The target was an S-layer homology domain-containing protein from Butyricicoccus sp. AM05-1.

Target sequence: MTPYPRQWAKRKGHLRFPFLFELLPFPNITREQLAAMLYRYAGEPDGVADLSAYTDAGSVSAYAEKAVQWCVKNGILTGKTSSTLAPKATATRAECAAMLQRFAAL

Starting antibody Fv, numbered sequentially along each chain: VH: QVQLQQPGAEVVKPGASVRLSCKASGYTFKLPVSNWVKQRPGQGLEWIGNIVFIFGYTNHNEKFKSKATLTADTSSSTAYMQLSSLTSDDSAVYYCARNSITEPPFQYWGQGTTLTVSS VL: DVQMTQSPASLSVSVGETVTITCRASENIDENLAWYQQKQGKSPQLLVYAADELEAGVPSRFSGSGSGTQYSLKINSLQSEDFGSYYCQHLFRLPLTFGSGTKLEIK

This is the structural model for those sequences.
């Protein structure tokens, strides 16, 4: 199943609503920063995940620890690879869309 | 049933400001965006701007950038538009529209507020 | 800014007829186009998004089409409840400009 709503994934891999990317005020938002924003917006709910399978889990900033765990637990944030989260990496436009879509689907 | 509640009418004097509201009920928007649209009597639709609730981020039609200030209160699911330095040209119906970012833009519309700027 | 040229400005037609309303954008908008119906004294309502996707609850007699700079809304077998004004809007880049509208009058 595609991680995007039909209107986002329509037409041969081209995103259908380019103005939606103007909804992000930060051109270089990181994966942990977006997780933190979603977590705070959700009301900082309870939820932990075991991140020990990710070799870079220790690089998650202190401000984002709870948010990253909550987002991973709920499938909002997934590994960049099978063994890395890449919390400090800039989220691509496709990754931002996927995280937002997964958050909205909760 | 999704409803966007707007006051039906506002009457104000030239030079004043007014704050228009748009409150959602009957649906929880996960990542809401609110758009504002102006329609003068017998005229077409004109986009004013929008606000992305989670970020407090606004975009404006340049024509309205100094006229309209957009804010939102997530806890009450309410968007606000303040119109300043009112003139008779601001007399119009003002609609709000709302969607979540995963929904079609302008998916739901309020019934509009009729603003009359009169001396 | 992307300019939207909508035609015709008005139509007078009978129930049961098929109508087509067109919009031309001043540049390629890559099918980022919506259509709205506004009945007299009411707010606009979304009919079509992404050029050809019908919003939930909209009758199948409505359809959208087009690509590039040219787009159309078609209403097959017009019903008496379809009269009102119709607007296109691009959603390609800011500002999100509407067409000038088409008033559909039923004979």
């Amino acid at each position: 199943m595609t991680p995007y709503p039909r209107q986002w994934a329509k037409r041969k891999g081209h995103l259908r609503f380019p103005f939606l990317f103007e909804l992000l005020p930060f051109p270089n938002i990181t994966r942990e920063q977006l997780a933190a924003m979603l977590y705070r917006y959700a009301g900082e709910p309870d939820g932990v995940a075991d991140l020990s399978a990710y070799t870079d889990a220790g690089s998650v900033s202190a401000y984002a620890e709870k948010a990253v765990q909550w987002c991973v637990k709920n499938g909002i944030l997934t590994g960049k690879t099978s063994s890395t989260l890449a919390p400090k990496a800039t989220a691509t436009r496709a990754e931002c869309a996927a995280m937002l879509q997964r958050f909205a689907a909760l | 049933q999704v409803q966007l509640q707007q006051p039906g009418a506002e009457v104000v004097k030239p030079g004043a400001s007014v704050r228009l509201s748009c409150k959602a009920s009957g649906y929880t928007f996960k990542l809401p965006v609110s758009n504002w649209v102006k329609q003068r009597p017998g005229q077409g639709l004109e986009w004013i701007g929008n606000i992305v609730f989670i970020f407090g981020y606004t975009n404006h039609n340049e024509k309205f950038k100094s006229k309209a200030t957009l804010t939102a209160d997530t806890s009450s699911s309410t968007a606000y538009m303040q119109l300043s330095s009112l003139t008779s040209d601001d007399s119009a119906v003002y609609y709000c529209a709302r969607n979540s970012i995963t929904e079609p833009p302008f998916q739901y519309w309020g019934q509009g507020t009729t603003l009359t700027v009169s001396s | 800014d992307v300019q939207m040229t909508q035609s015709p400005a008005s139509l007078s037609v009978s129930v049961g007829e098929t109508v087509t309303i067109t919009c031309r954008a001043s540049e390629n908008i890559d099918e980022n186009l919506a259509w709205y119906q506004q009945k007299q004294g009411k707010s606009p309502q979304l009919l079509v998004y992404a050029a050809d996707e019908l919003e939930a609850g909209v009758p199948s007699r409505f359809s959208g089409s087009g690509s590039g700079t040219q787009y159309s809304l078609k209403i097959n077998s017009l019903q008496s409840e379809d009269f009102g004004s119709y607007y296109c809007q691009h959603l390609f880049r800011l500002p999100l400009t509407f067409g000038s509208g088409t008033k559909l009058e039923i004979k």

All structures and binding outcomes described here were predicted by computation, and none was measured.

## Variant 1

Heavy S100N with light F92P gave a better predicted binder, which became the working design. In CDR-L3, light Phe92 had rested on target Pro18, whereas the proline lay against target Tyr4 and Pro5 in a shifted pose. Light Ile29 and Asn32 also reached Tyr4, and Asn32 hydrogen-bonded to the Pro5 backbone. This hold near the target's N-terminus may have outweighed contacts lost by heavy Thr102 and light Tyr49. Heavy position 100 made no lasting contact before or after, although an indirect contribution could not be excluded.

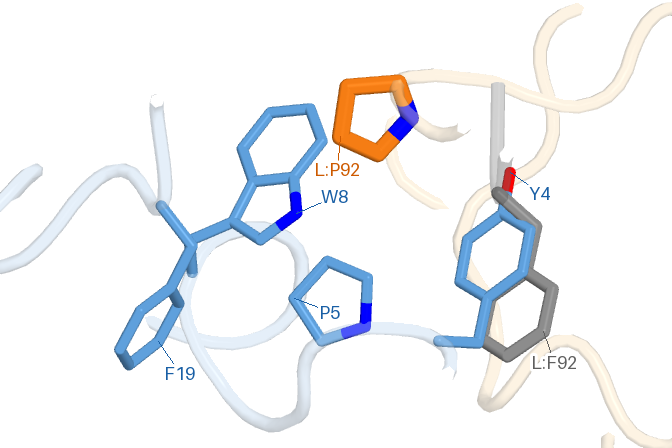
Light F92P near target Tyr4, Pro5 and Phe19, with the old binder laid onto the new pose, the old side chain gray, the new one orange and target residues blue. The close-ups each come from a single predicted structure, whose polar contacts are dashed; the description keeps to bonds found in a majority of the models.

## Variant 2

With heavy I101V and light L91K, predicted binding was much weaker. Heavy Ile101 had touched target Leu20 and Leu23, but the shorter valine reached only Leu23. Light Lys91 grazed target Phe19 and lacked the backbone hydrogen bond that leucine had made to target Tyr4. The pose moved, and CDR-L1 also released Tyr4. Either edit could have been responsible.

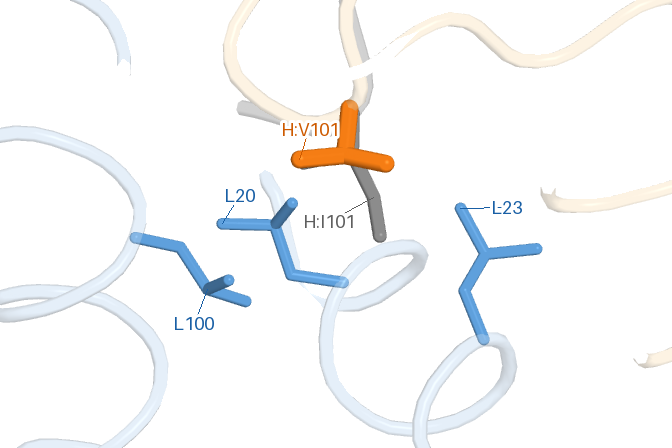
Heavy I101V beside target Leu20, Leu23 and Leu100.

## Variant 3

Light E53Y left predicted binding essentially unchanged and was not kept. The CDR-L2 glutamate had no consistent partner, and the tyrosine only brushed target Lys10, apparently burying too little of its ring to matter.

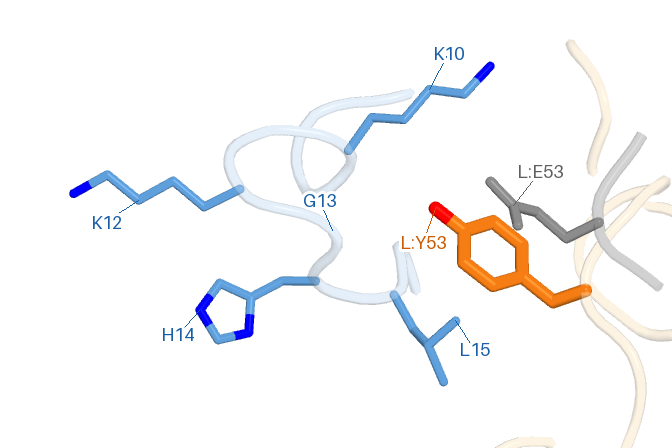
Light E53Y near target Lys10, Lys12 and His14.

## Variant 4

Heavy F55L and light A50S produced a far poorer predicted binder. In CDR-H2, heavy Phe55 had lain against target Leu24, Pro25 and Met37, while light Ala50 had no stable contact. The variant could not be placed reliably on the target, so its contacts were unknown. Removing a broad ring from that nonpolar patch was a plausible cause, but was not tested alone here.

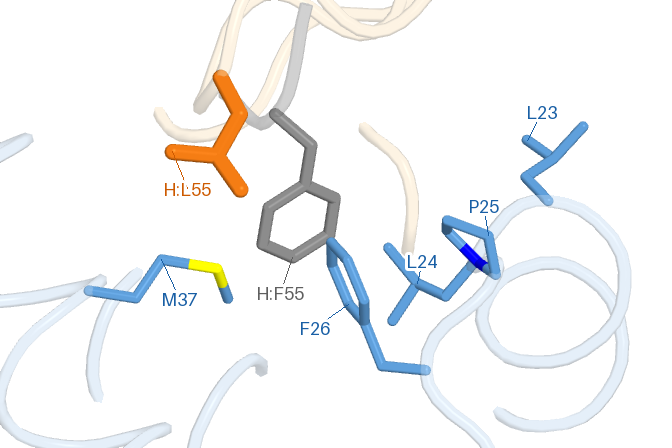
Heavy F55L with target Leu24, Pro25, Phe26 and Met37.

## Variant 5

Predicted binding was weaker after heavy K30V and light P92W. Heavy Lys30 had touched target Ala104 and hydrogen-bonded to the backbone of target Leu106. Valine lost that bond, though it added packing on target Phe103 and a backbone hydrogen bond to target Tyr41. Light Trp92 found no regular partner where proline had met target Tyr4 and Pro5, and the light chain shifted from Tyr4 toward target Phe19. The costs of the two edits could not be separated.

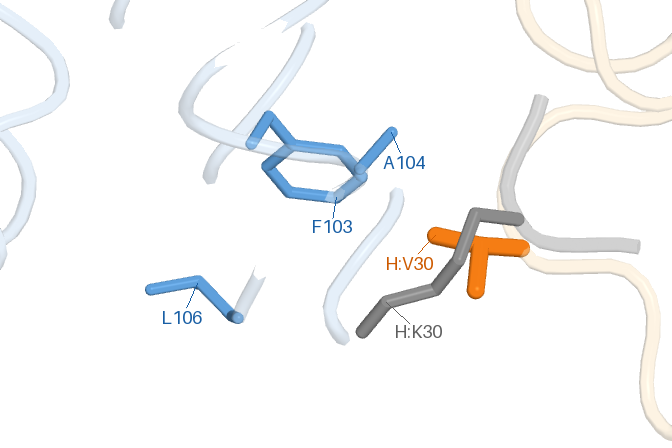
Heavy K30V beside target Phe103, Ala104 and Leu106.

## Variant 6

Combining heavy P32Y and I54F with light H90L and L94M made predicted binding much weaker. Heavy Ile54 had fitted against target Leu38 and Tyr41, and light His90 had hydrogen-bonded to target Tyr4, which a leucine side chain cannot do. The other two positions had made only glancing contact. No dependable pose emerged, leaving the cause unresolved.

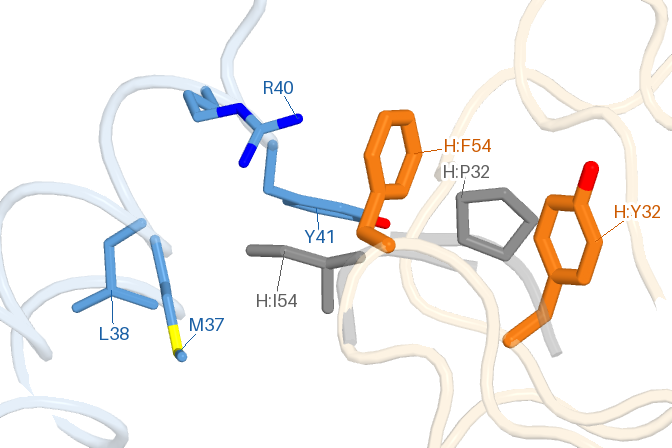
Heavy I54F and P32Y near target Met37, Leu38, Arg40 and Tyr41.

## Variant 7

Heavy N50L alone made predicted binding stronger and was carried forward. The CDR-H2 asparagine had scarcely reached target Leu23, whereas leucine packed against it. Exchanging a polar amide for a hydrocarbon of similar size probably gave this hydrophobic target residue a more suitable neighbour, without the cost of shielding polar atoms from water.

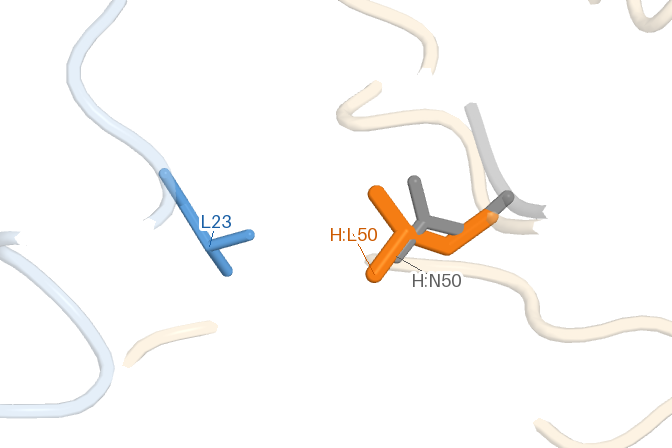
Heavy N50L beside target Leu23.

## Variant 8

Heavy T102F and P105E, together with light L91N and P92F, yielded a better predicted binder, and all four entered the working design. In CDR-H3, heavy Thr102 had touched only target Gln101, but phenylalanine also spanned target Pro5, Leu20 and Leu100, a nonpolar surface suited to a large ring. Heavy Glu105 exchanged proline's packing on target Phe19 for a hydrogen bond to target Gln7.

In the altered pose, light Asn91 and the restored Phe92 merely skimmed target Phe19, and both positions let go of target Tyr4. New backbone hydrogen bonds joined heavy Lys30 to target Tyr41 and light Asp30 to target Arg11. The added aromatic packing offered a likely explanation, although the gain belonged to the edits as a group.

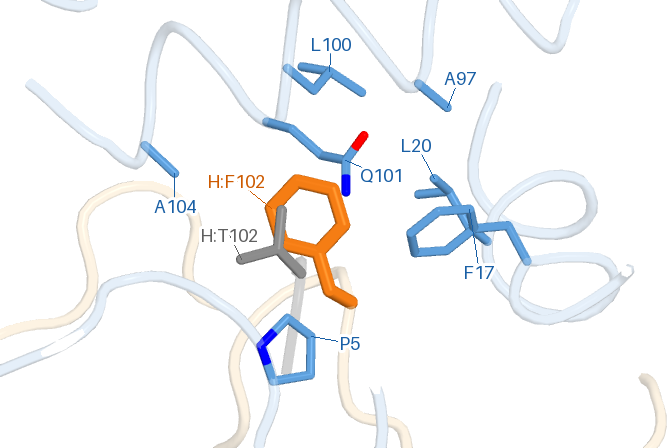
Heavy T102F among target Pro5, Leu20, Leu100 and Gln101.

## Variant 9

Heavy L31Y made the design a much poorer predicted binder. The CDR-H1 leucine had nestled among target Tyr41, Leu100 and Phe103, while tyrosine lay against target Met37 and Arg40 instead. Neighbouring heavy Lys30 lost its hold on target Tyr41, Ala104 and Leu106. The longer, more polar side chain seemed not to fit the leucine's site, and new CDR-H3 contacts did not compensate.

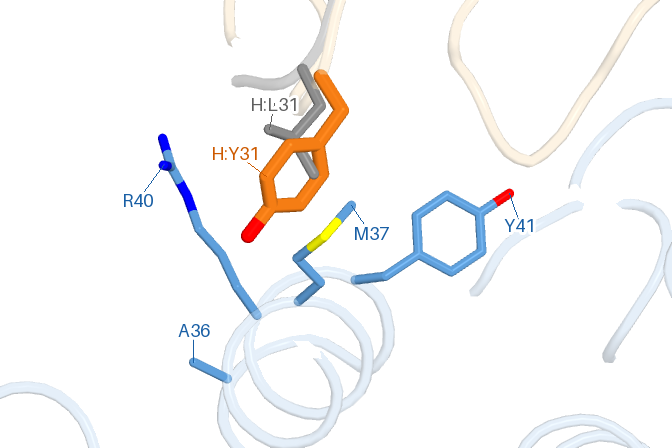
Heavy L31Y near target Met37, Arg40 and Tyr41, with the old binder superimposed on the new pose.

## Variant 10

Predicted binding stayed about the same with light E53W, which was not adopted. In the working design, light Glu53 now formed a salt bridge with target Lys10. Tryptophan packed against that lysine instead, and light Tyr49 left target Gln7. The ring contact apparently offered about as much as was given up.

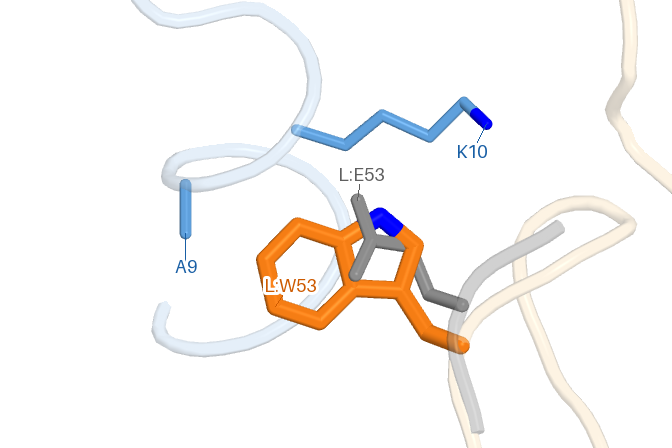
Light E53W beside target Ala9 and Lys10.

## Variant 11

After heavy F55G, predicted binding was far weaker. The phenylalanine had covered target Leu24, Pro25, Phe26, Met37 and Leu100, and glycine, lacking a side chain, held none of them. Contacts also rearranged elsewhere, with heavy Ile54 reaching Met37 and heavy Ile101 reaching Leu100, but these did not make up the loss. This single edit pointed to the ring as a major anchor, though glycine may also have loosened the loop.

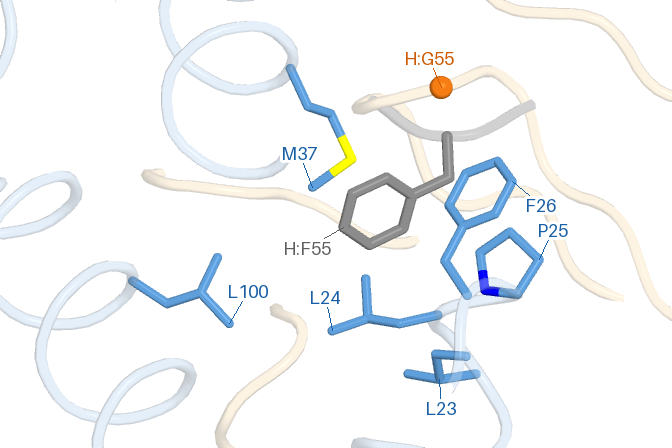
Heavy F55G with target Leu24, Pro25, Phe26, Met37 and Leu100.

## Variant 12

Light E55N made no appreciable difference to predicted binding, and the glutamate was retained. Neither side chain engaged the target persistently. Hydrogen bonds from heavy Glu105 to target Gln7 and from light Asp30 to target Arg11 disappeared, suggesting that they had contributed little.

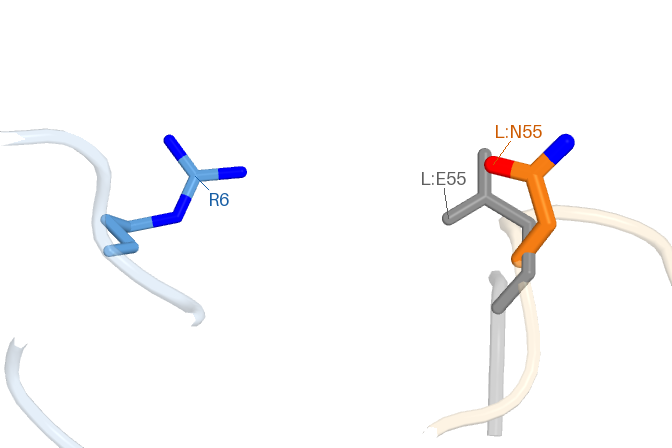
Light E55N near target Arg6.

## Variant 13

The variant carrying heavy V33F and light A50P was a far poorer predicted binder. Both original residues had touched the target only lightly. Heavy Phe33 now packed against target Phe17 and Leu23, and the backbone of light Pro50 hydrogen-bonded to target Arg11. However, heavy Ile101 lost target Leu23 and heavy Phe102 lost target Pro5. One or both edits may have gained local contacts by displacing more valuable CDR-H3 packing.

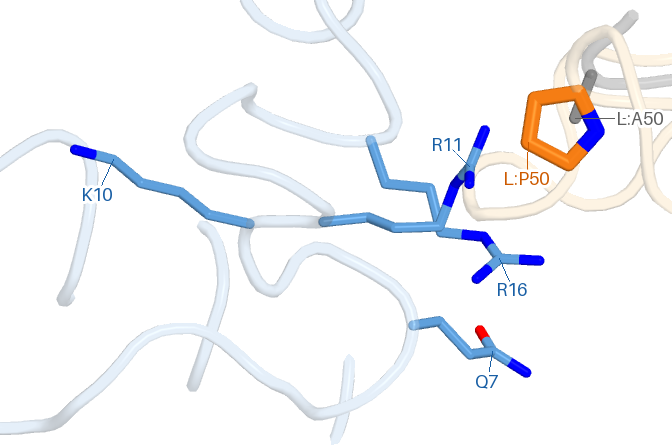
Light A50P near target Gln7, Lys10, Arg11 and Arg16.

## Variant 14

Heavy K30R, I54T and F55Y with light L94K led to much weaker predicted binding. Heavy Thr54 lost the isoleucine's contacts with target Leu38 and Tyr41. Heavy Tyr55 hydrogen-bonded to the backbone of target Leu23 but retained only Pro25 from the former target patch. In the shifted pose, heavy Arg30 no longer held target Ala104 or Leu106, and heavy Leu31 left target Leu100 and Phe103. Light Lys94 gained a salt bridge with target Glu22, seemingly a poor return for so much hydrophobic packing.

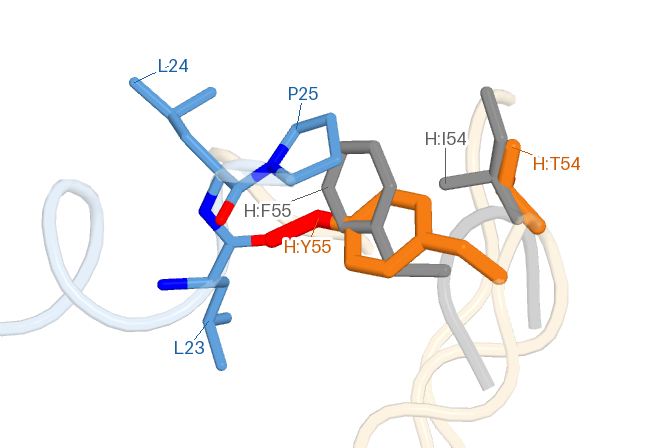
Heavy F55Y and I54T near target Leu23, Leu24 and Pro25, with the old binder overlaid on the new pose.

## Variant 15

Heavy K30I, F102T and Q107A with light A50N resulted in a much poorer predicted binder. Heavy Thr102 met only target Trp8 in place of the surface the ring had spanned, and heavy Ile30 grazed target Tyr41 without the lysine's hydrogen bonds. Heavy Ala107 and light Asn50 made marginal contacts. The losses at heavy positions 30 and 102 were the likeliest causes, and new salt bridges from heavy Glu103 and Glu105 to target Arg6 did not offset them.

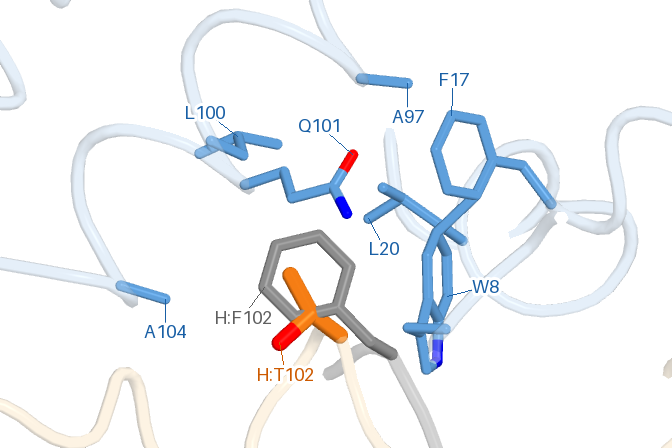
Heavy F102T among target Trp8, Leu20, Leu100 and Gln101.

## Variant 16

Predicted binding became far weaker with heavy I101V and F102H. This time heavy Val101 preserved the contacts with target Leu20 and Leu23. Heavy His102, however, lay against target Trp8 and Ala104 rather than Pro5, Leu20, Leu100 and Gln101. The polar imidazole probably suited the leucine-lined site less well than a phenyl ring, although a cost from the valine remained possible.

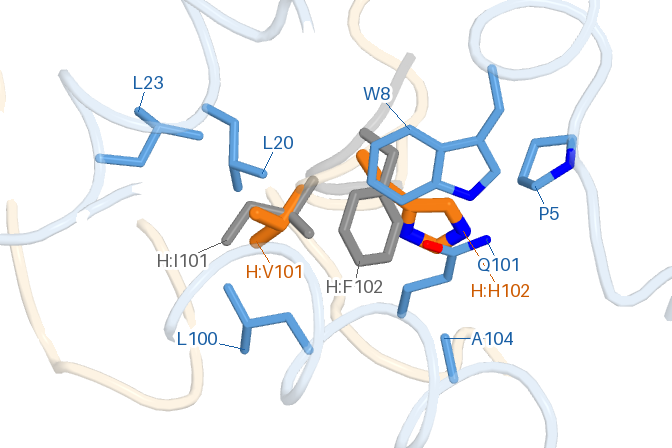
Heavy F102H and I101V with target Trp8, Leu20, Leu23, Leu100 and Ala104.

## Variant 17

On its own, heavy F55Y gave a poorer predicted binder. Tyrosine kept target Pro25, Phe26 and Met37, and both packed on target Leu23 and hydrogen-bonded to its backbone, but it lost target Leu24 and Leu100. Accommodating the hydroxyl may have drawn the ring out of position. The penalty was smaller than with glycine, consistent with much of the packing surviving.

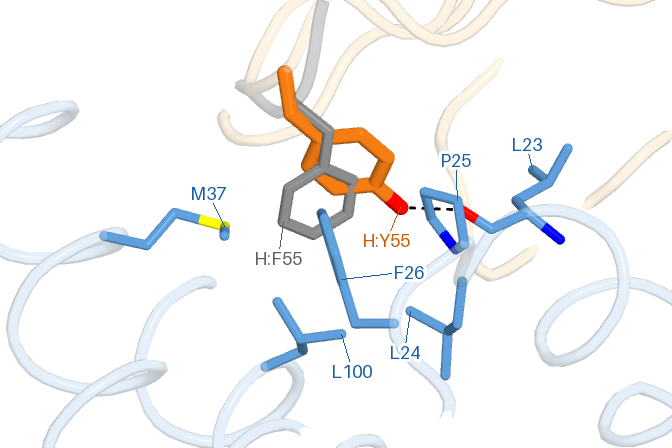
Heavy F55Y with target Leu23, Leu24, Pro25, Phe26, Met37 and Leu100.

## The final design and what the predictions favored

Variant 8 was the best design overall and a far better predicted binder than the start. It carried heavy N50L, S100N, T102F and P105E and light L91N, with light position 92 back at phenylalanine.

Final sequence: VH: QVQLQQPGAEVVKPGASVRLSCKASGYTFKLPVSNWVKQRPGQGLEWIGLIVFIFGYTNHNEKFKSKATLTADTSSSTAYMQLSSLTSDDSAVYYCARNNIFEPEFQYWGQGTTLTVSS VL: DVQMTQSPASLSVSVGETVTITCRASENIDENLAWYQQKQGKSPQLLVYAADELEAGVPSRFSGSGSGTQYSLKINSLQSEDFGSYYCQHNFRLPLTFGSGTKLEIK

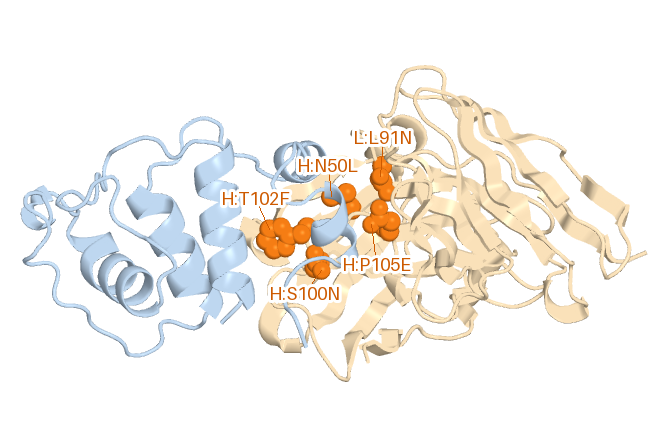
The final complex, with the target pale blue, the binder pale orange and side chains that differ from the start shown as orange spheres.

The predictions favored a hydrophobic interface carried mainly by the heavy chain. Single edits gave the clearest support to phenylalanine at heavy 55 over target Leu24, Pro25, Phe26, Met37 and Leu100, leucine at heavy 31 among target Tyr41, Leu100 and Phe103, and leucine at heavy 50 against target Leu23. Combined edits suggested, less directly, phenylalanine at heavy 102 between target Leu20 and Leu100, isoleucines at heavy 54 and 101, and lysine at heavy 30 to bond with the backbone of target Leu106. The light chain supplied leucines 94 and 96 against target Phe19 and acidic partners for target Lys10 and Arg11, while light positions 53 and 55 tolerated the edits tried without benefit.

The predictions disfavored removing or hydroxylating the ring at heavy 55, placing tyrosine at heavy 31 and, less certainly, putting smaller polar residues at heavy 102. New salt bridges and hydrogen bonds did not rescue predicted binding when this central nonpolar packing was lost.